Nanobody substitutions against phosphomannose isomerase

Target, phosphomannose isomerase from Raoultella terrigena: MPKAKAGGRSARACTSASFIETRRHWFSAPVTHHTHGGVNVLNLVEGAEAVVDSPSGAFAPFNVRYAETFIIPAAVGEYRISPSGQGIGQQLATIKAWVRG

Starting nanobody: QVQLVESGGGLVQAGGSLRLSCAASGRDFSDYTMAWFRQAPGKEREFVAAVTWDGIAAYADSVKGRFTISRDNAKNTVFLQMNSLKPEDTAVYYCAARDPRRTYKLRDSPPYWGQGTQVTVSS

In silico complex, binder last:
């Protein structure tokens, strides 16, 4: 699935040589993400429901529903987002924001 | 003794502006996500805005474009600039903080709260 650039909603601030990046990601099957040492802020913007989990056990799995925003701490590293519940069979999308610098 | 202390509330006419401040003490919150919630009389406390330690901000739909959250980590202080205020924004505003090591949804109740500051918007 192609990734589309999202216009960053949370301010495109360039202060002290850092700035906020955003990316929209479509998925219909489990997808792996990585924090890369920064806080990741995600919003489920398409699809009914997903589950977020940690292959390494850094956190207990939790569900997110349409329009919910959730935060993954920098130290988590790898995490996975999968369609769940009423989201199974749909194409889902998240918008992820993080700081590049 | 952890404290979050809000200030800057008051009475303002519709269309006006206020700037809320939240001073944190007793713990270094520089790596925490800081947030504002509000509670109108007879209603549930609702999420308003949050900012991560590294500057990512998120807003409730009802305040997007009117409110801006910011922080000054050196002073352990969080701000909420509220513009274009409406009577519906009348509430007690609470500063809050979330553990930087945990996952959470933005609407979830955070573990640390201030005492609140009243904002009243008159028509």
């Amino acid at each position: 699935m192609p990734k589309a650039k999202a216009g960053g909603r949370s301010a495109r601030a360039c202060t002290s040589a850092s700035f906020i990046e955003t990316r929209r990601h479509w998925f219909s099957a489990p997808v792996t993400h990585h924090t890369h040492g920064g806080v990741n802020v995600l919003n489920l913007v398409e699809g009914a429901e997903a589950v977020v989990d940690s292959p390494s056990g850094a956190f207990a799995p939790f569900n997110v529903r349409y329009a919910e925003t959730f935060i993954i701490p920098a130290a988590v590293g790898e995490y996975r987002i999968s369609p769940s519940g009423q989201g199974i069979g749909q194409q889902l999308a998240t918008i992820k924001a993080w700081v590049r610098g | 003794q952890v404290q979050l202390v809000e200030s800057g509330g008051g009475l303002v006419q519709a269309g006006g502006s206020l700037r809320l401040s939240c001073a944190a003490s007793g713990r270094d919150f520089s790596d925490y996500t800081m947030a504002w919630f509000r509670q109108a009389p007879g209603k549930e406390r609702e999420f308003v805005a949050a900012v991560t330690w590294d500057g990512i901000a998120a807003y409730a739909d009802s305040v997007k474009g009117r409110f801006t959250i910011s922080r000054d980590n050196a002073k352990n202080t969080v701000f909420l600039q509220m513009n274009s205020l409406k009577p519906e924004d009348t509430a007690v505003y609470y500063c809050a903080a979330r553990d930087p090591r945990r996952t959470y949804k933005l609407r979830d109740s955070p573990p640390y709260w201030g005492q609140g500051t009243q904002v009243t918007v008159s028509s």

The site lies mostly on target strands. The binder's CDR2 loop rests against target I20, V39, V41 and A97 to V99. Its CDR3 loop forms backbone hydrogen bonds with target T69 and I71, and reaches neighbors including F59, F62 and E68.

Every structure and binding effect described here is computed rather than measured. Numbering is sequential along each chain, not by an antibody scheme. Each trial makes substitutions in the working design, the best binder so far.

1. Problem: Does predicted binding fall after P100A and R107S? Solution: No, it rises, and both are kept. Position 100 still grazes target P73, S107 brushes target E68 where arginine had no steady partner, and binder W53 leaves target V39. These small shifts do not explain the gain.

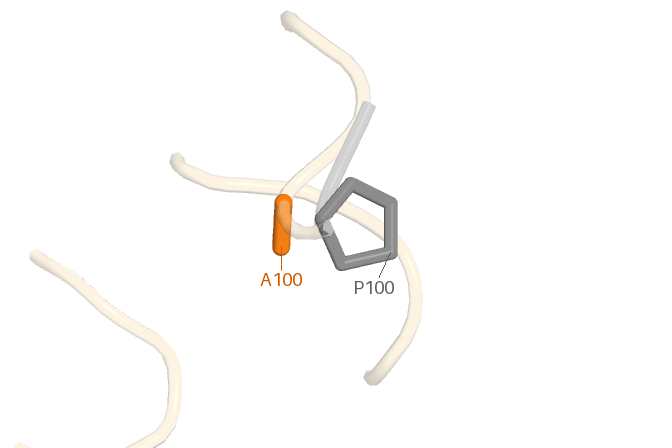
P100A, with no target residue near enough to draw; close-ups show old side chains gray, new ones orange and target residues blue. These views use one predicted model apiece and draw its polar contacts as dashes; a bond that most other predictions lack is treated as absent in the text.

2. Problem: Is the T103E, L106Q variant predicted to bind more strongly or weakly than the working design? Solution: Far more weakly, and it cannot be placed reliably. T103 lay against target F59, I72 and P73, and L106 against target T69 and I71. A charge and a polar amide probably suit this largely nonpolar surface poorly.

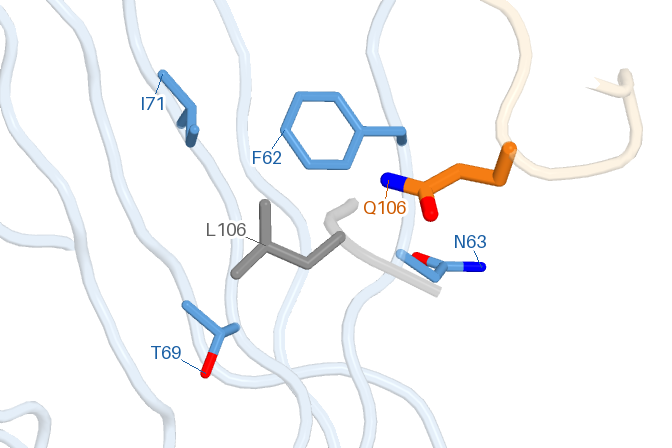
L106Q laid onto the earlier pose, with target F62, N63, T69 and I71.

3. Problem: Should D54N with Y104V count as a gain in binding? Solution: Yes, a gain is predicted, and both carry forward. Uncharged N54 keeps target V99 but loses V39. The smaller V104 preserves tyrosine's packing and backbone hydrogen bond with target I71, so the ring seems dispensable. Binder T103 stops packing against target I72 and P73, and binder K105 against target E68, though its salt bridge survives. No new contact explains the improvement.

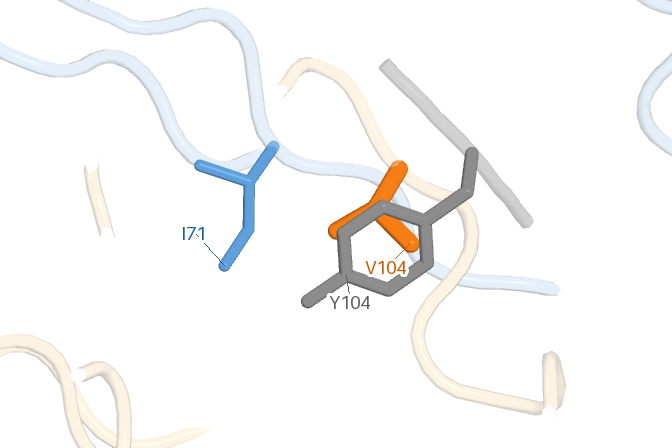
Y104V beside target I71.

4. Problem: Does modelled binding drop after I56H and K105S? Solution: Yes, steeply, with no dependable pose. I56 nestled among target I20, V41, A97, W98 and V99. K105 lay along target F62 and V64, hydrogen-bonded to the N63 backbone and formed the salt bridge with E68. Polar histidine in a hydrophobic patch, a serine too short to replace lysine, or both could be responsible.

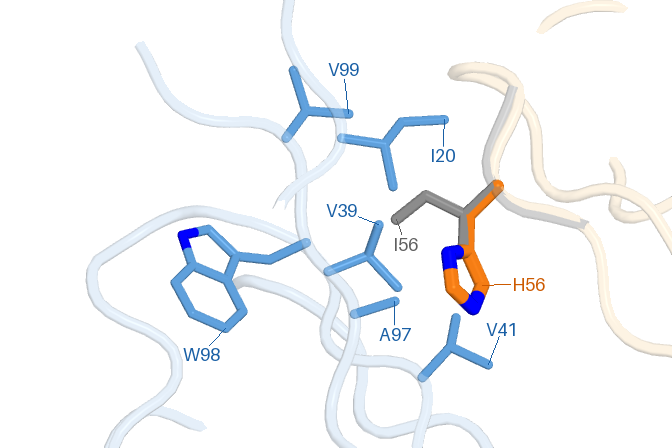
I56H laid onto the earlier pose, with target I20, V41, W98 and V99.

5. Problem: Do K105E and S107N make a stronger or weaker binder? Solution: A far weaker one is predicted, and its placement is uncertain. Glutamate puts a negative charge where lysine paired with target E68, making repulsion plausible. S107 only brushed that residue, but asparagine's share cannot be separated.

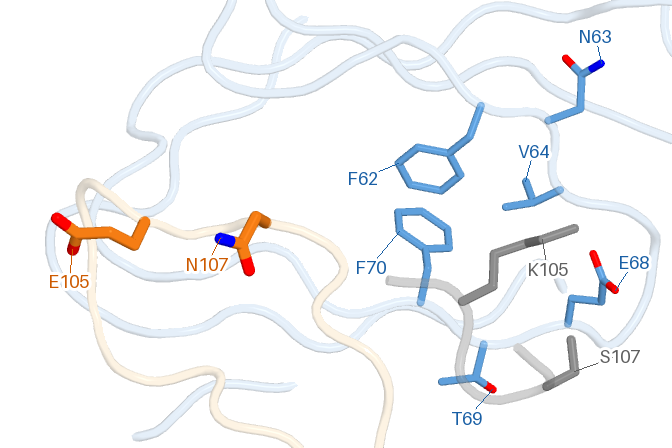
K105E and S107N laid onto the earlier pose, with target F62, N63, V64 and E68.

6. Problem: Is L106V a gain-of-binding substitution? Solution: Yes, computed binding improves, and V106 joins the working design. Like leucine, it hydrogen-bonds through its backbone to target T69 and packs against T69 and I71. With contacts unchanged, the shorter, beta-branched side chain may simply fit this strand-like pairing better.

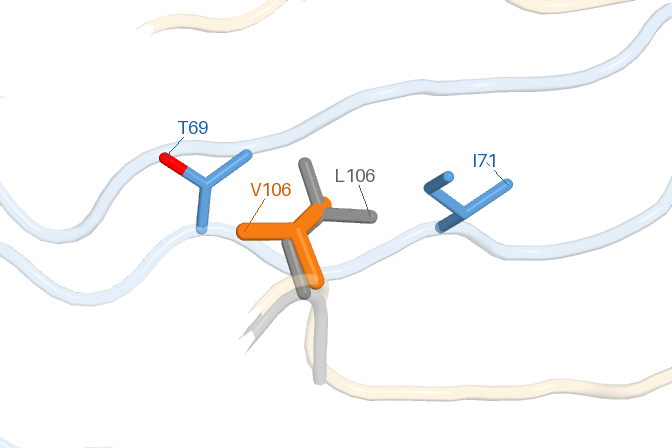
L106V beside target T69 and I71.

7. Problem: Does binding go down after A100M and T103H? Solution: Yes, the predicted loss is large. Position 100 goes from grazing target P73 to packing against I71, histidine keeps threonine's contacts with target F59 and F62, and binder A58 settles against target T69. The bulkier side chains may strain the loop despite the added contacts.

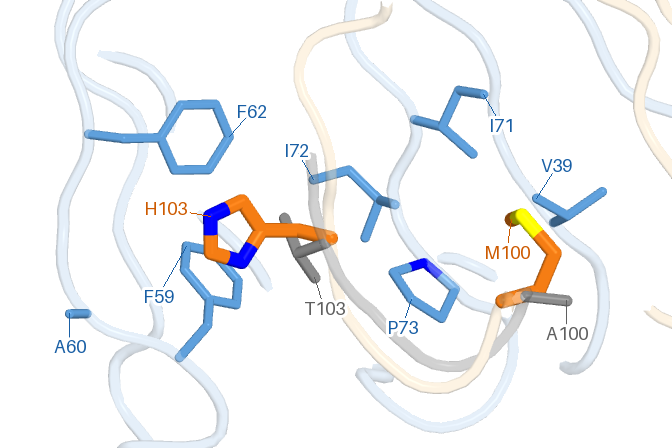
A100M and T103H with target F59, F62, I71 and P73.

8. Problem: Is the G55S, R102I variant stronger or weaker than the working design? Solution: Neither, it is predicted to be about on par and is not adopted. Position 55 still skims target I20, and 102 skims target I71 and P73, suggesting that both are peripheral. Binder V104 loses its packing against target I71.

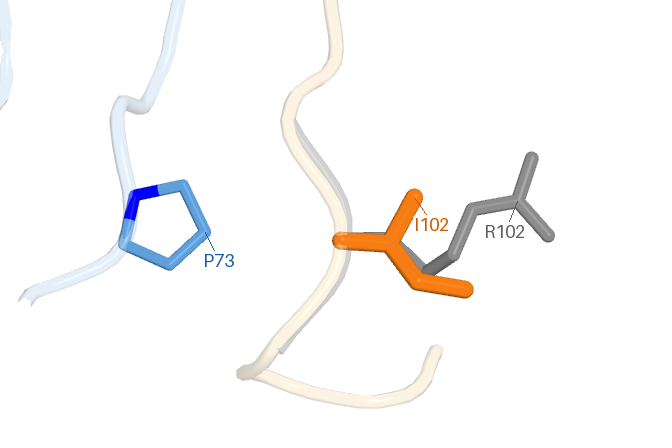
R102I beside target P73.

9. Problem: Should V106I be considered a gain? Solution: No, it loses predicted binding. The backbone bond to target T69 and the packing against T69 and I71 persist. Isoleucine is beta-branched too, so valine's advantage over both it and leucine more likely comes from smaller size.

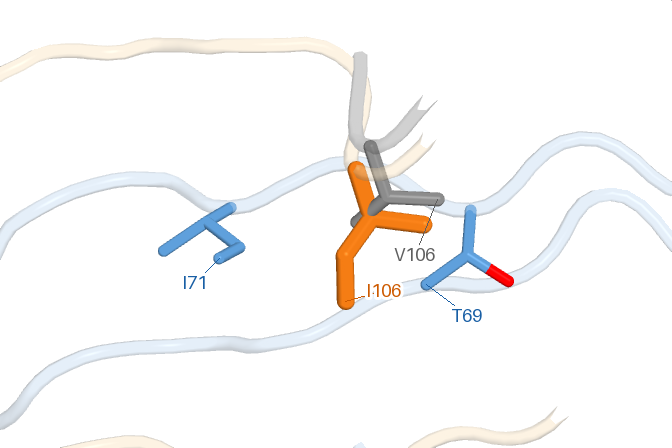
V106I beside target T69 and I71.

10. Problem: Does binding decline after T103V and V104W? Solution: No, it stays about level in the model, and neither is kept. V103 adds target I72 and P73 to F59 and F62, while W104 retains the packing and backbone bond with target I71. Reliance on the backbone may explain why 104 accommodates such different sizes.

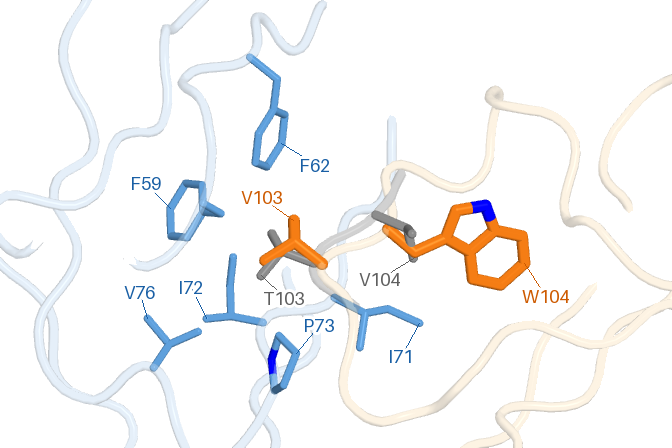
T103V and V104W with target F59, F62, I71, I72 and P73.

11. Problem: Does A58V strengthen or weaken binding? Solution: It weakens predicted binding. Alanine hardly reaches target V41 and T69, whereas valine presses against T69. Extra bulk here may disturb CDR3's pairing with that same residue.

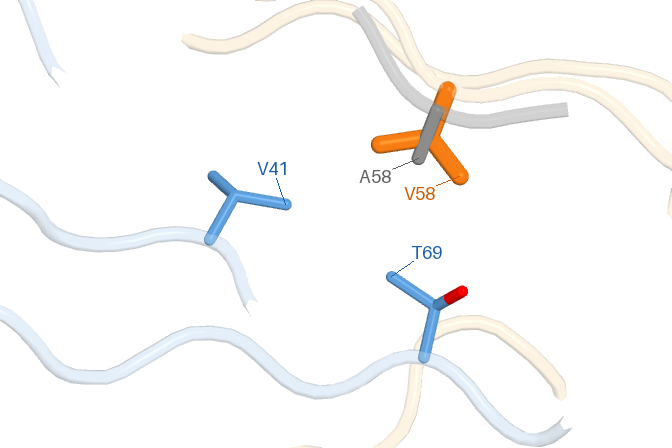
A58V beside target V41 and T69.

12. Problem: Do G55A and A100F amount to a gain? Solution: No, computed binding falls. The positions still only graze target I20 and P73, respectively, and binder A58 moves against target T69. The contacts offer no clear cause, though this is another loss involving a large residue at 100.

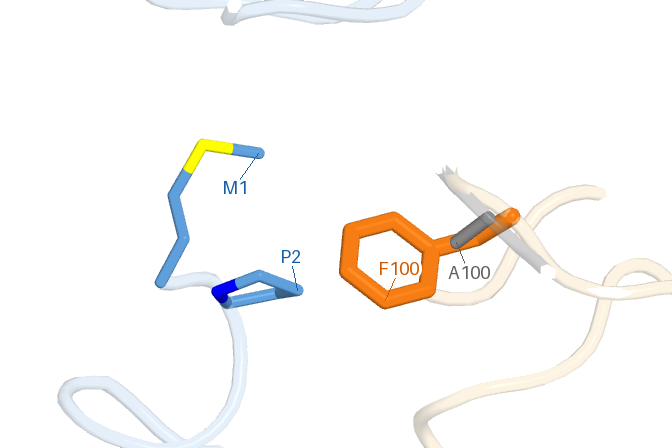
A100F with target M1 and P2.

13. Problem: Is binding reduced after I56L and S107T? Solution: No, it is predicted to hold roughly steady, and the working design stands. Leucine keeps all of isoleucine's hydrophobic partners and adds target V39, while T107 loses the faint touch on target E68. Either aliphatic residue seems to suit the patch around binder position 56.

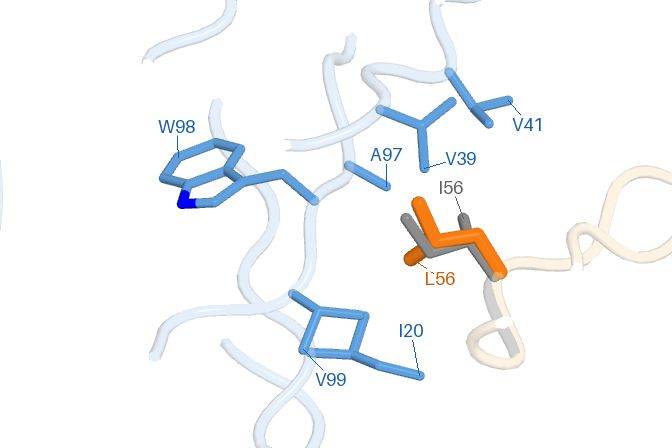
I56L among target I20, V39, V41, A97, W98 and V99.

14. Problem: Is the G55A, R101G variant a stronger or weaker binder? Solution: Neither, its expected binding is similar, so it is set aside. Position 55 remains at the fringe of target I20, and 101 at the fringe of target P73. Tolerance of G55A here points toward A100F as the liability in trial 12.

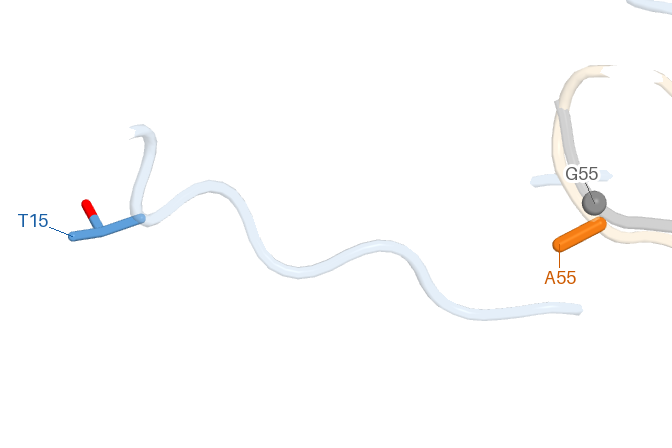
G55A beside target T15.

15. Problem: Does N54I with R101G qualify as a gain? Solution: No, predicted binding drops sharply. I54 adds target V39 to V99, while binder T52 loses V39 and binder A58 meets target T69. Position 101 still grazes target P73. Since R101G was tolerated in trial 14, N54I is the likelier cause, perhaps by displacing T52.

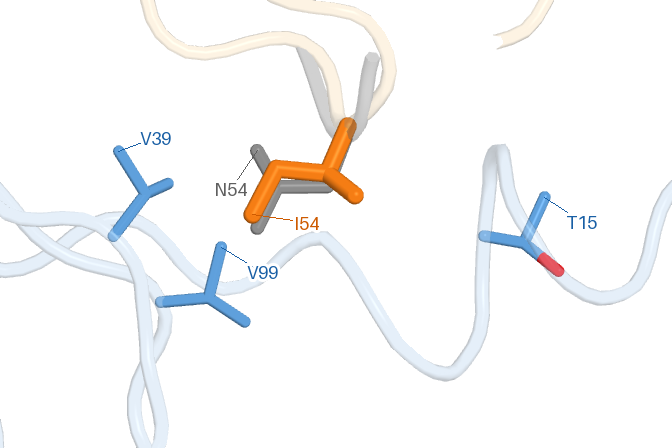
N54I with target T15, V39 and V99.

16. Problem: Does binding fall after G55A and R102L? Solution: No, modelled binding is about unchanged, and neither is retained. Position 55 keeps its slight contact with target I20, as does 102 with target I71 and P73, again suggesting minor roles.

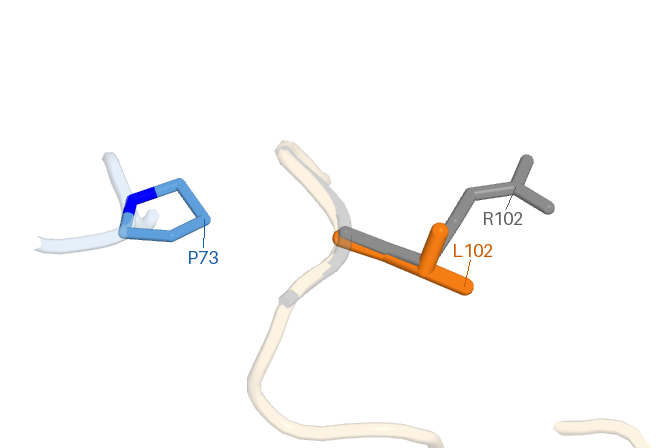
R102L beside target P73.

The best design overall comes from trial 6. It carries D54N, P100A, Y104V, L106V and R107S, has a confidently modelled interface, and is predicted to bind far better than the start.

Final nanobody: QVQLVESGGGLVQAGGSLRLSCAASGRDFSDYTMAWFRQAPGKEREFVAAVTWNGIAAYADSVKGRFTISRDNAKNTVFLQMNSLKPEDTAVYYCAARDARRTVKVSDSPPYWGQGTQVTVSS

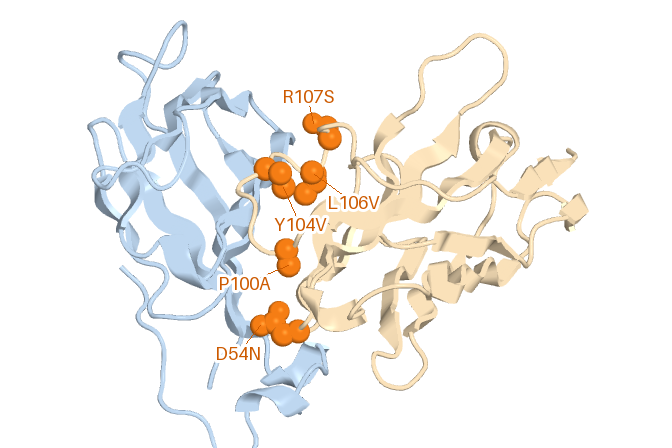
The final complex, target pale blue and binder pale orange, with side chains that differ from the start as orange spheres.

Against this target, the predictions favor a CDR3 whose backbone at 104 and 106 pairs with target I71 and T69. Compact valine does best of the residues tried at 106, while 104 appears to accept valine or an aromatic. Between them, they favor lysine at 105, with its chain along target F62 and V64 and its charge at E68. They also favor threonine or valine at 103 against target F59 and F62, and isoleucine or leucine at 56 in the patch around target V41 and W98. Binder positions 55, 101 and 102 look permissive.

The predictions argue against enlarging binder A58 or V106. Less certainly, because the substitutions came in pairs, they disfavor bulk at 100, isoleucine at 54, glutamate or histidine at 103, polar residues at 56 or 106, and the loss of K105.